# An antibody against a CHY-type domain, one variant at a time

Let's begin with the surface our binder covers. The target is a CHY-type domain-containing protein, and the patch is mostly loops, with a little strand and helix. One part offers hydrophobic leucine and isoleucine side chains. Another offers the amides of an asparagine and a glutamine, along with backbone groups available for hydrogen bonding.

Here is the target: MTAWENAGHQVALRGVRMDAHTRCAHYHSLIDVIALKHHCCGIYYPCHLCHGELAGHEAMPWPADKFDEPAVLCGVCSTQLSPAQYLEADSCPNCQALFNPGCKAHRHLYFEADSGS

And here is the starting antibody Fv: VH: QVQLVQSGAEVKKPGASVKVSCKASGYTFTDYVIHWVRQAPGQGLEWMGYIFPYIDKTNYHQNFKDRVTMTRDTSISTAYMELSRLRSDDTAVYYCARSLNKITAPGPLAPWGQGTTVTVSS VL: DIVMSQSPSSLSASVGDRVTITCKSSQSLTSKYLGKNKLAWYQQKPGKSPKLLIYWASTRASGVPDRFSGSGSGTDFTLTISSLQPEDFATYYCQQYYSPTTFGQGTKLEIK

This is the structural model for those sequences.
């Protein structure tokens, strides 16, 4: 698999056949424009499959006690968002690019559940 | 020559519904967001909501969410706005307007359709 | 909703005049991340749809004459027409797009 790195963003970012707006081989719809920081390594990936193919270690969901720290990248404008900011927004608060609502349906792959435990 | 062409004027009685169409041409319809904005006689502009045709995603202003439905038919590059339970203060010109940039909302709006006059009277 | 207040509500001017119209928002429209101001200006002539003039507070839209300029940041914004032409007599609206879009109430520019 060919890794694409950084793609013009000023963060550590890797993906499989990733374009400049962080669309990847696995998710390449018009609005697949975010990447997610993986707590295990501190590197952004467009999706969990990109991490699985490139990272060489198991993914760790972003810790619930760090939901105010940057962990979501807008691939259109390079703005970093916290998981808390991302989960309550339909679009990037900086550039207004719409987020794919389907990515939030898979939040358990990227963000630790706040289970009330 | 990006264009939005709207359906013609409507006269309705209170309690009825109206459905306004907005046909897009000159660009890829599903790449841009369509907003609906109305203007009562002698008044300013009031944002009603938007639809993103790519995934049929809508966002309605709270004042309209119980009465408005925005839809699209991608096969004919057309967006629709339906407003139900009309009352006299719904008399206005209704505009569709495209997002300036692909995949963005909210944002600046260009171009605008020509407007559709809806008159609600007994 | 963010309230947008324009002033004046109307104004009379002559061809060749320099005109300024102001727009104030109830909260800052400055993007935290890029410092851009989420404000647009529109021109509307009687019986016509609005036309985009300025976005990001100061960026002129394609095809808009350079006599139109926008300035300001935060909560205070200005549209300037440097030398009025006959075709500039219209109503002007500001629009914020920081949250659900709202418009100013309009400023009517009339011939003196």

Every structure is computed, and every verdict on binding is a prediction from the modeled interface, not a measurement. Numbering runs sequentially along each chain, and I mark antibody residues as heavy or light. Each variant is built on the running best, initially the starting design.

## The heavy-chain loops

Our first variant, bearing heavy Thr30→Asn + heavy Tyr54→Glu, is predicted to underperform the running best. Heavy Thr30 only grazes target Leu30, but heavy Tyr54, in CDR-H2, lies against target Ser29, Leu30 and Ile31 and hydrogen-bonds to that leucine's backbone. The variant has no reliable modeled placement, so we reason from the old contacts: a charged glutamate probably suits this greasy spot poorly.

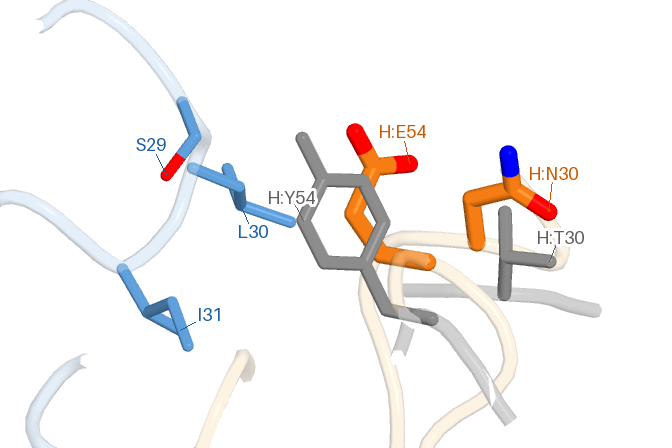
Heavy Thr30→Asn + heavy Tyr54→Glu with target Ser29, Leu30 and Ile31, showing old side chains in gray, new ones in orange and the target's in blue. Here and below, any dashes link polar atoms that lie close in one sampled model; the text follows the consensus of the predictions, so the two can differ.

The predicted outcome of heavy Val33→Tyr + heavy Ile55→Phe + light Lys38→Leu + light Trp56→Thr is a loss of binding. Heavy Ile55 rests against target Ile31 and Pro101, and light Lys38 donates a hydrogen bond to the backbone of target Pro93. The other two make only marginal contact. The new arrangement is uncertain, but leucine's side chain cannot supply that bond, and the added rings may crowd the interface.

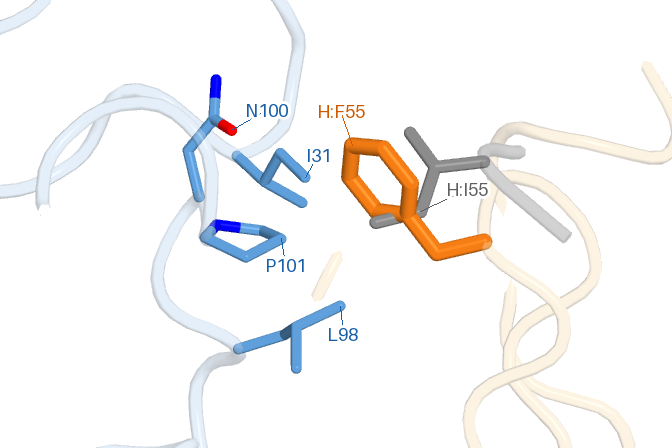
Heavy Ile55→Phe with target Ile31, Leu98, Asn100 and Pro101.

Given heavy Ile55→Asn + heavy Asn59→Asp + heavy Thr104→Arg + light Ser31→Asp, predicted binding drops. Beforehand, heavy Thr104 touches target Gln96, light Ser31 hydrogen-bonds to target Asn94, and heavy Asn59 has no steady partner. Making the hydrophobic heavy Ile55 polar could be costly, though without a trustworthy structure we cannot assign blame.

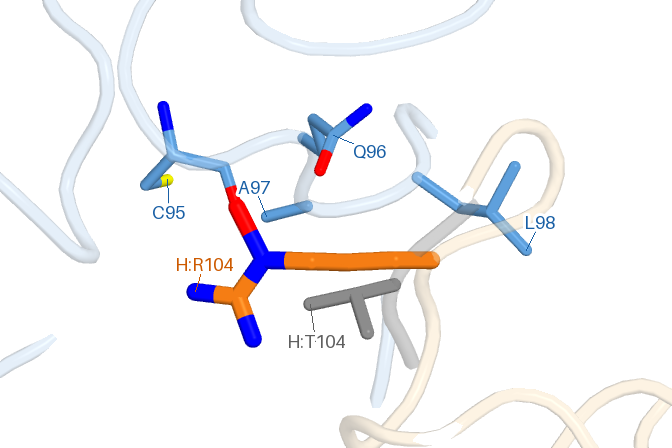
Heavy Thr104→Arg with target Cys95, Gln96, Ala97 and Leu98.

For heavy Ala105→Met alone, the model reports impaired binding. This CDR-H3 alanine uses its backbone to hydrogen-bond with target Ser91 and the backbone of target Gln96. Where methionine would sit is unresolved, but such a close approach plausibly leaves little room for a long side chain.

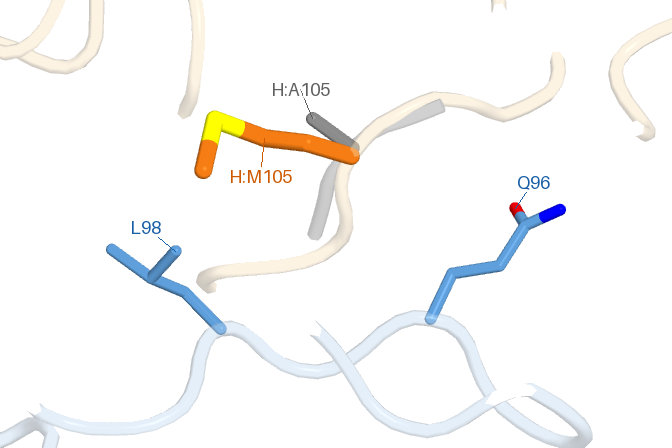
Heavy Ala105→Met with target Gln96 and Leu98.

## CDR-L1 alongside the heavy chain

Here heavy Phe52→Val + heavy Ile55→Tyr + light Tyr33→His + light Leu34→Ser lowers predicted binding. Heavy Phe52 covers target Ile31 and Leu98. Light Tyr33 spreads across target Thr79, Leu81, Pro93 and Asn94, and light Leu34 meets that same asparagine. All three shrink, so lost packing is a reasonable guess, although the model cannot place this variant with confidence.

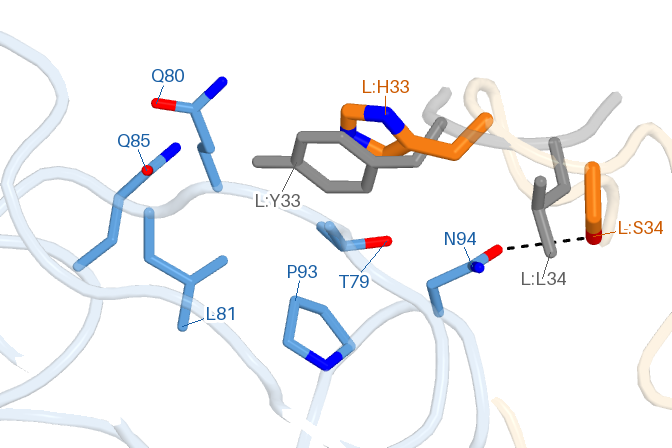
Light Tyr33→His + light Leu34→Ser with target Thr79, Leu81, Gln85, Pro93 and Asn94.

With heavy Phe52→Met + heavy Tyr54→Phe + heavy Ala105→Trp + light Ser31→Leu, computed affinity is diminished versus the running best. We lose the hydroxyls at two positions that hydrogen-bond to target Leu30 and Asn94, and a bulky group again displaces heavy Ala105. Either could matter, and there is no dependable geometry to help us decide.

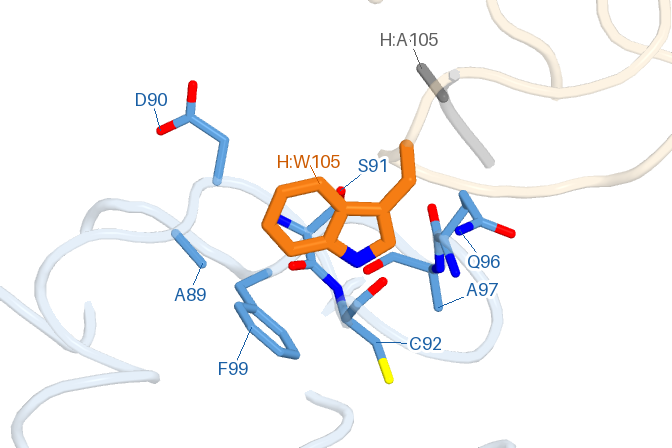
Heavy Ala105→Trp, laid onto the earlier design's pose, with target Asp90, Ser91, Cys92, Gln96 and Ala97.

The binder bearing heavy Ile55→Glu + heavy Ala105→Tyr + light Tyr33→Phe + light Tyr97→Ser is expected to underperform the running best. Its contacts are uncertain. It puts a charge where heavy Ile55 meets hydrophobic residues, and a ring where heavy Ala105 approaches the target backbone. It also removes light Tyr33's bond to target Gln85 and shortens light Tyr97, which skims target Gln96. The result belongs to all four together.

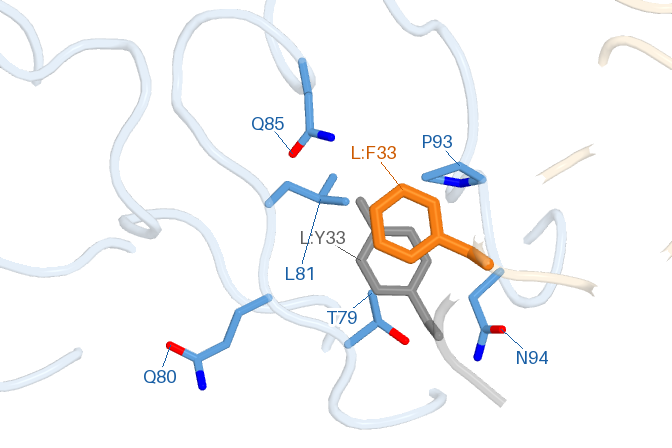
Light Tyr33→Phe with target Thr79, Leu81, Gln85, Pro93 and Asn94.

The computed outcome of heavy Ile55→Val + heavy Pro106→Asn + light Ser31→Thr + light Lys38→Asn is weaker binding. Heavy Pro106 and light Lys38 both lean on target Gln96. No clear binding mode emerges, but losing proline may loosen CDR-H3, and the shorter replacements for heavy Ile55 and light Lys38 may fall short of their partners.

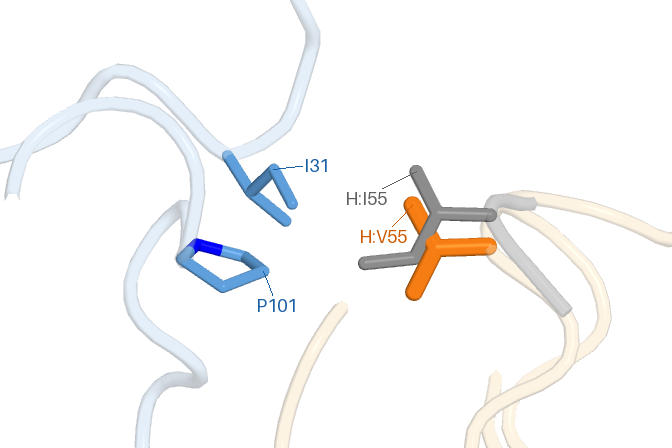
Heavy Ile55→Val with target Ile31 and Pro101.

Given heavy Thr104→Val + heavy Pro106→Tyr + light Ser31→Ala + light Lys38→Arg, modeled binding falls. Both heavy positions originally touch target Gln96, while the light pair hydrogen-bonds to target Asn94 and Pro93. Alanine lacks serine's hydroxyl, and arginine keeps lysine's charge in a bulkier shape. With the new complex unresolved, the cause stays open.

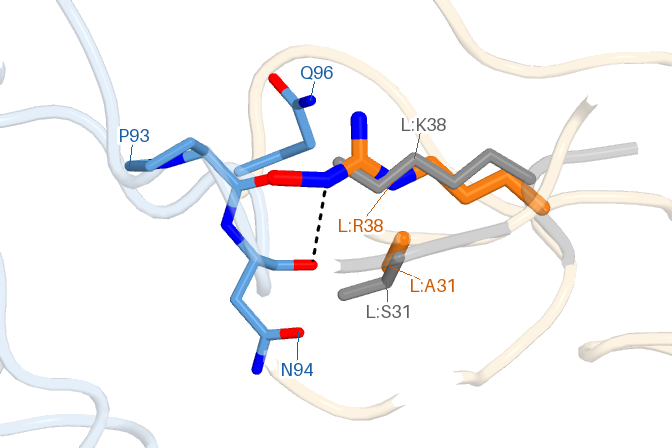
Light Ser31→Ala + light Lys38→Arg with target Pro93, Asn94 and Gln96.

For heavy Tyr54→Met alone, the model gives impaired binding. We have no firm new contacts, but methionine is hydrophobic, so greasiness alone seems insufficient beside target Leu30 and Ile31. Tyrosine probably contributes through its flat ring, its hydrogen bond, or both. The starting design remains the running best.

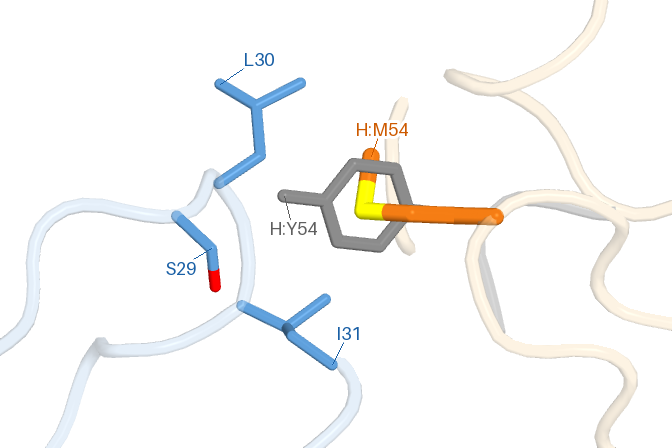
Heavy Tyr54→Met with target Ser29, Leu30 and Ile31.

## Around target Asn94 and Gln96

Here heavy Thr104→Val + light Ser31→Asn + light Leu34→Asp + light Tyr98→Leu raises predicted binding, and all four carry forward. Heavy Val104, shaped much like threonine, stays against target Gln96, which light Leu98 now brushes. Light Asn31 hydrogen-bonds to both the side chain and backbone of target Asn94, while light Asp34 has less contact there than leucine did. Light Lys38 also shifts its bond from the backbone of target Pro93 to that of target Asn94. Richer bonding around this asparagine may explain the gain, but no replacement is isolated.

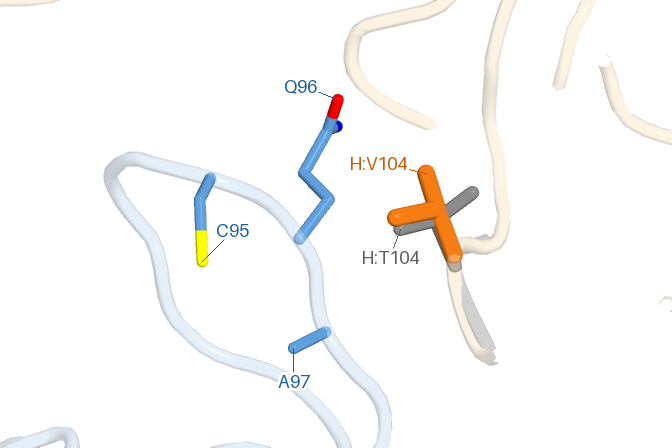
Heavy Thr104→Val with target Cys95, Gln96 and Ala97.

With heavy Pro106→Tyr, predicted affinity improves over the running best, and the tyrosine is kept. Like proline, it lies against target Gln96, perhaps offering the amide a broader face. Elsewhere, heavy Lys57 gains contact with target Leu98, light Asn31 trades its bonds to target Asn94 for one to the backbone of target Pro93, and light Tyr97's backbone loses a bond to target Gln96. Notice that this replacement also appears in an earlier losing combination: a group's result need not apply to each member.

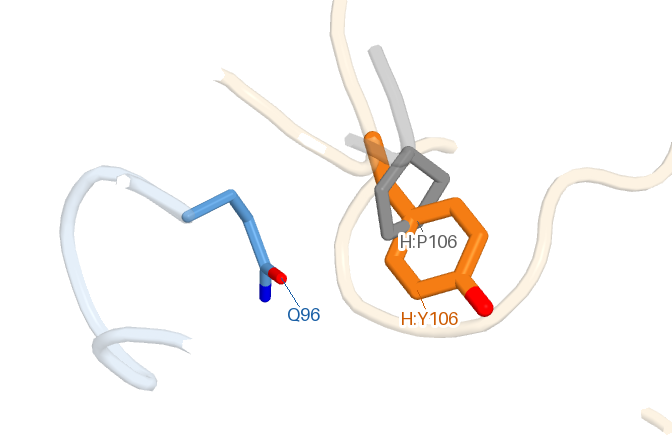
Heavy Pro106→Tyr with target Gln96.

The binder bearing light Asn31→Ser + light Tyr33→Phe is predicted to outperform the running best, and takes its place. Phenylalanine keeps the ring's packing while giving up the bond to target Gln85. The restored serine hydrogen-bonds to target Asn94, and light Asp34 and light Lys38 each gain a bond to that residue. Heavy Phe52 also reaches target Leu30. An amide both donates and accepts hydrogen bonds, so this mixed set of polar partners plausibly suits it.

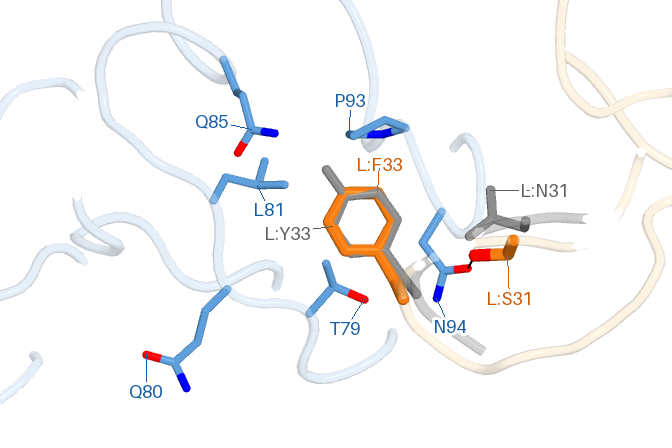
Light Asn31→Ser + light Tyr33→Phe with target Thr79, Leu81, Gln85, Pro93 and Asn94.

## The light-chain loops

The modeled outcome of light Tyr97→Ser is a loss of binding, so the tyrosine stays. Either residue at this CDR-L3 position hardly reaches target Gln96, and direct contact explains little. However, light Asp34 loses its packing against target Asn94, and light Lys38 loses a hydrogen bond to it. The ring may help hold those residues in place.

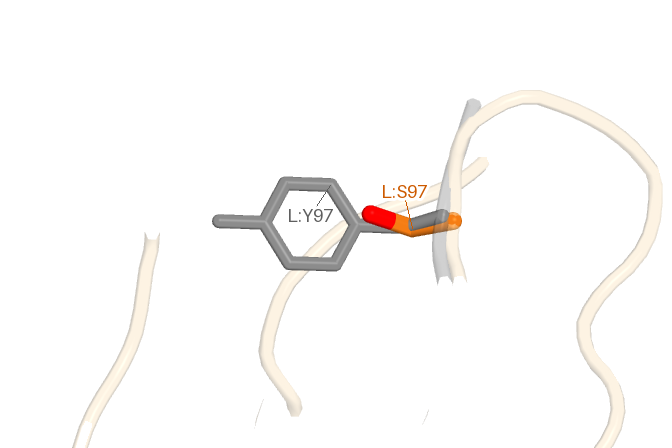
Light Tyr97→Ser, with no target residue close enough to be drawn.

Given light Ser31→Thr + light Phe33→Tyr, predicted binding stays about level, and the running best is unchanged. Threonine preserves the hydrogen bond to target Asn94, and tyrosine recovers the one to target Gln85. Meanwhile, light Asp34 loses its packing against target Asn94, and light Lys38 loses its bond to that residue's backbone. The gains and losses may roughly cancel.

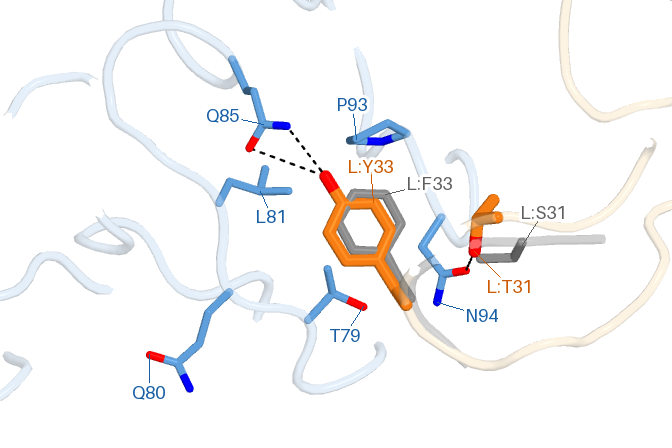
Light Ser31→Thr + light Phe33→Tyr with target Thr79, Leu81, Gln85, Pro93 and Asn94.

## The whole interface

The best design overall differs from the start by heavy Thr104→Val + heavy Pro106→Tyr + light Tyr33→Phe + light Leu34→Asp + light Tyr98→Leu. It is predicted to bind far better than the start, and its interface is modeled with confidence.

Here is its sequence: VH: QVQLVQSGAEVKKPGASVKVSCKASGYTFTDYVIHWVRQAPGQGLEWMGYIFPYIDKTNYHQNFKDRVTMTRDTSISTAYMELSRLRSDDTAVYYCARSLNKIVAYGPLAPWGQGTTVTVSS VL: DIVMSQSPSSLSASVGDRVTITCKSSQSLTSKFDGKNKLAWYQQKPGKSPKLLIYWASTRASGVPDRFSGSGSGTDFTLTISSLQPEDFATYYCQQYLSPTTFGQGTKLEIK

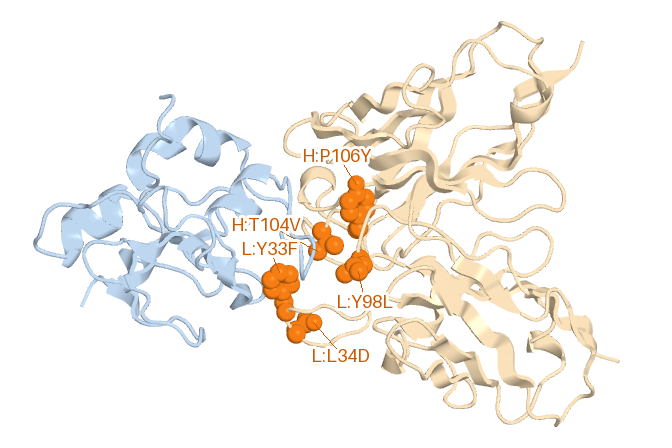
The final complex, with the target in pale blue, the binder in pale orange and side chains that differ from the start as orange spheres.

So what does this target want? Over target Leu30, Ile31 and Leu98, the predictions favor aromatic and branched hydrophobic side chains: heavy Phe52, Tyr54, Ile55 and Ile103, with heavy Lys57 forming a salt bridge to target Asp90 nearby. Along target Gln96, they favor a small heavy Ala105 pairing backbone to backbone, flanked by heavy Val104 and Tyr106.

Around target Asn94, they favor hydrogen-bonding partners at light Ser31, Asp34 and Lys38, apparently supported by light Tyr97. Light Phe33 supplies a ring across target Thr79, Leu81 and Pro93, where a hydroxyl seems dispensable.

The clearest things to avoid, each predicted to weaken binding on its own, are methionine in place of heavy Ala105 or heavy Tyr54, and serine in place of light Tyr97. Replacing heavy Phe52, heavy Ile55 or light Lys38 also looks unfavorable, though that evidence comes only from combinations.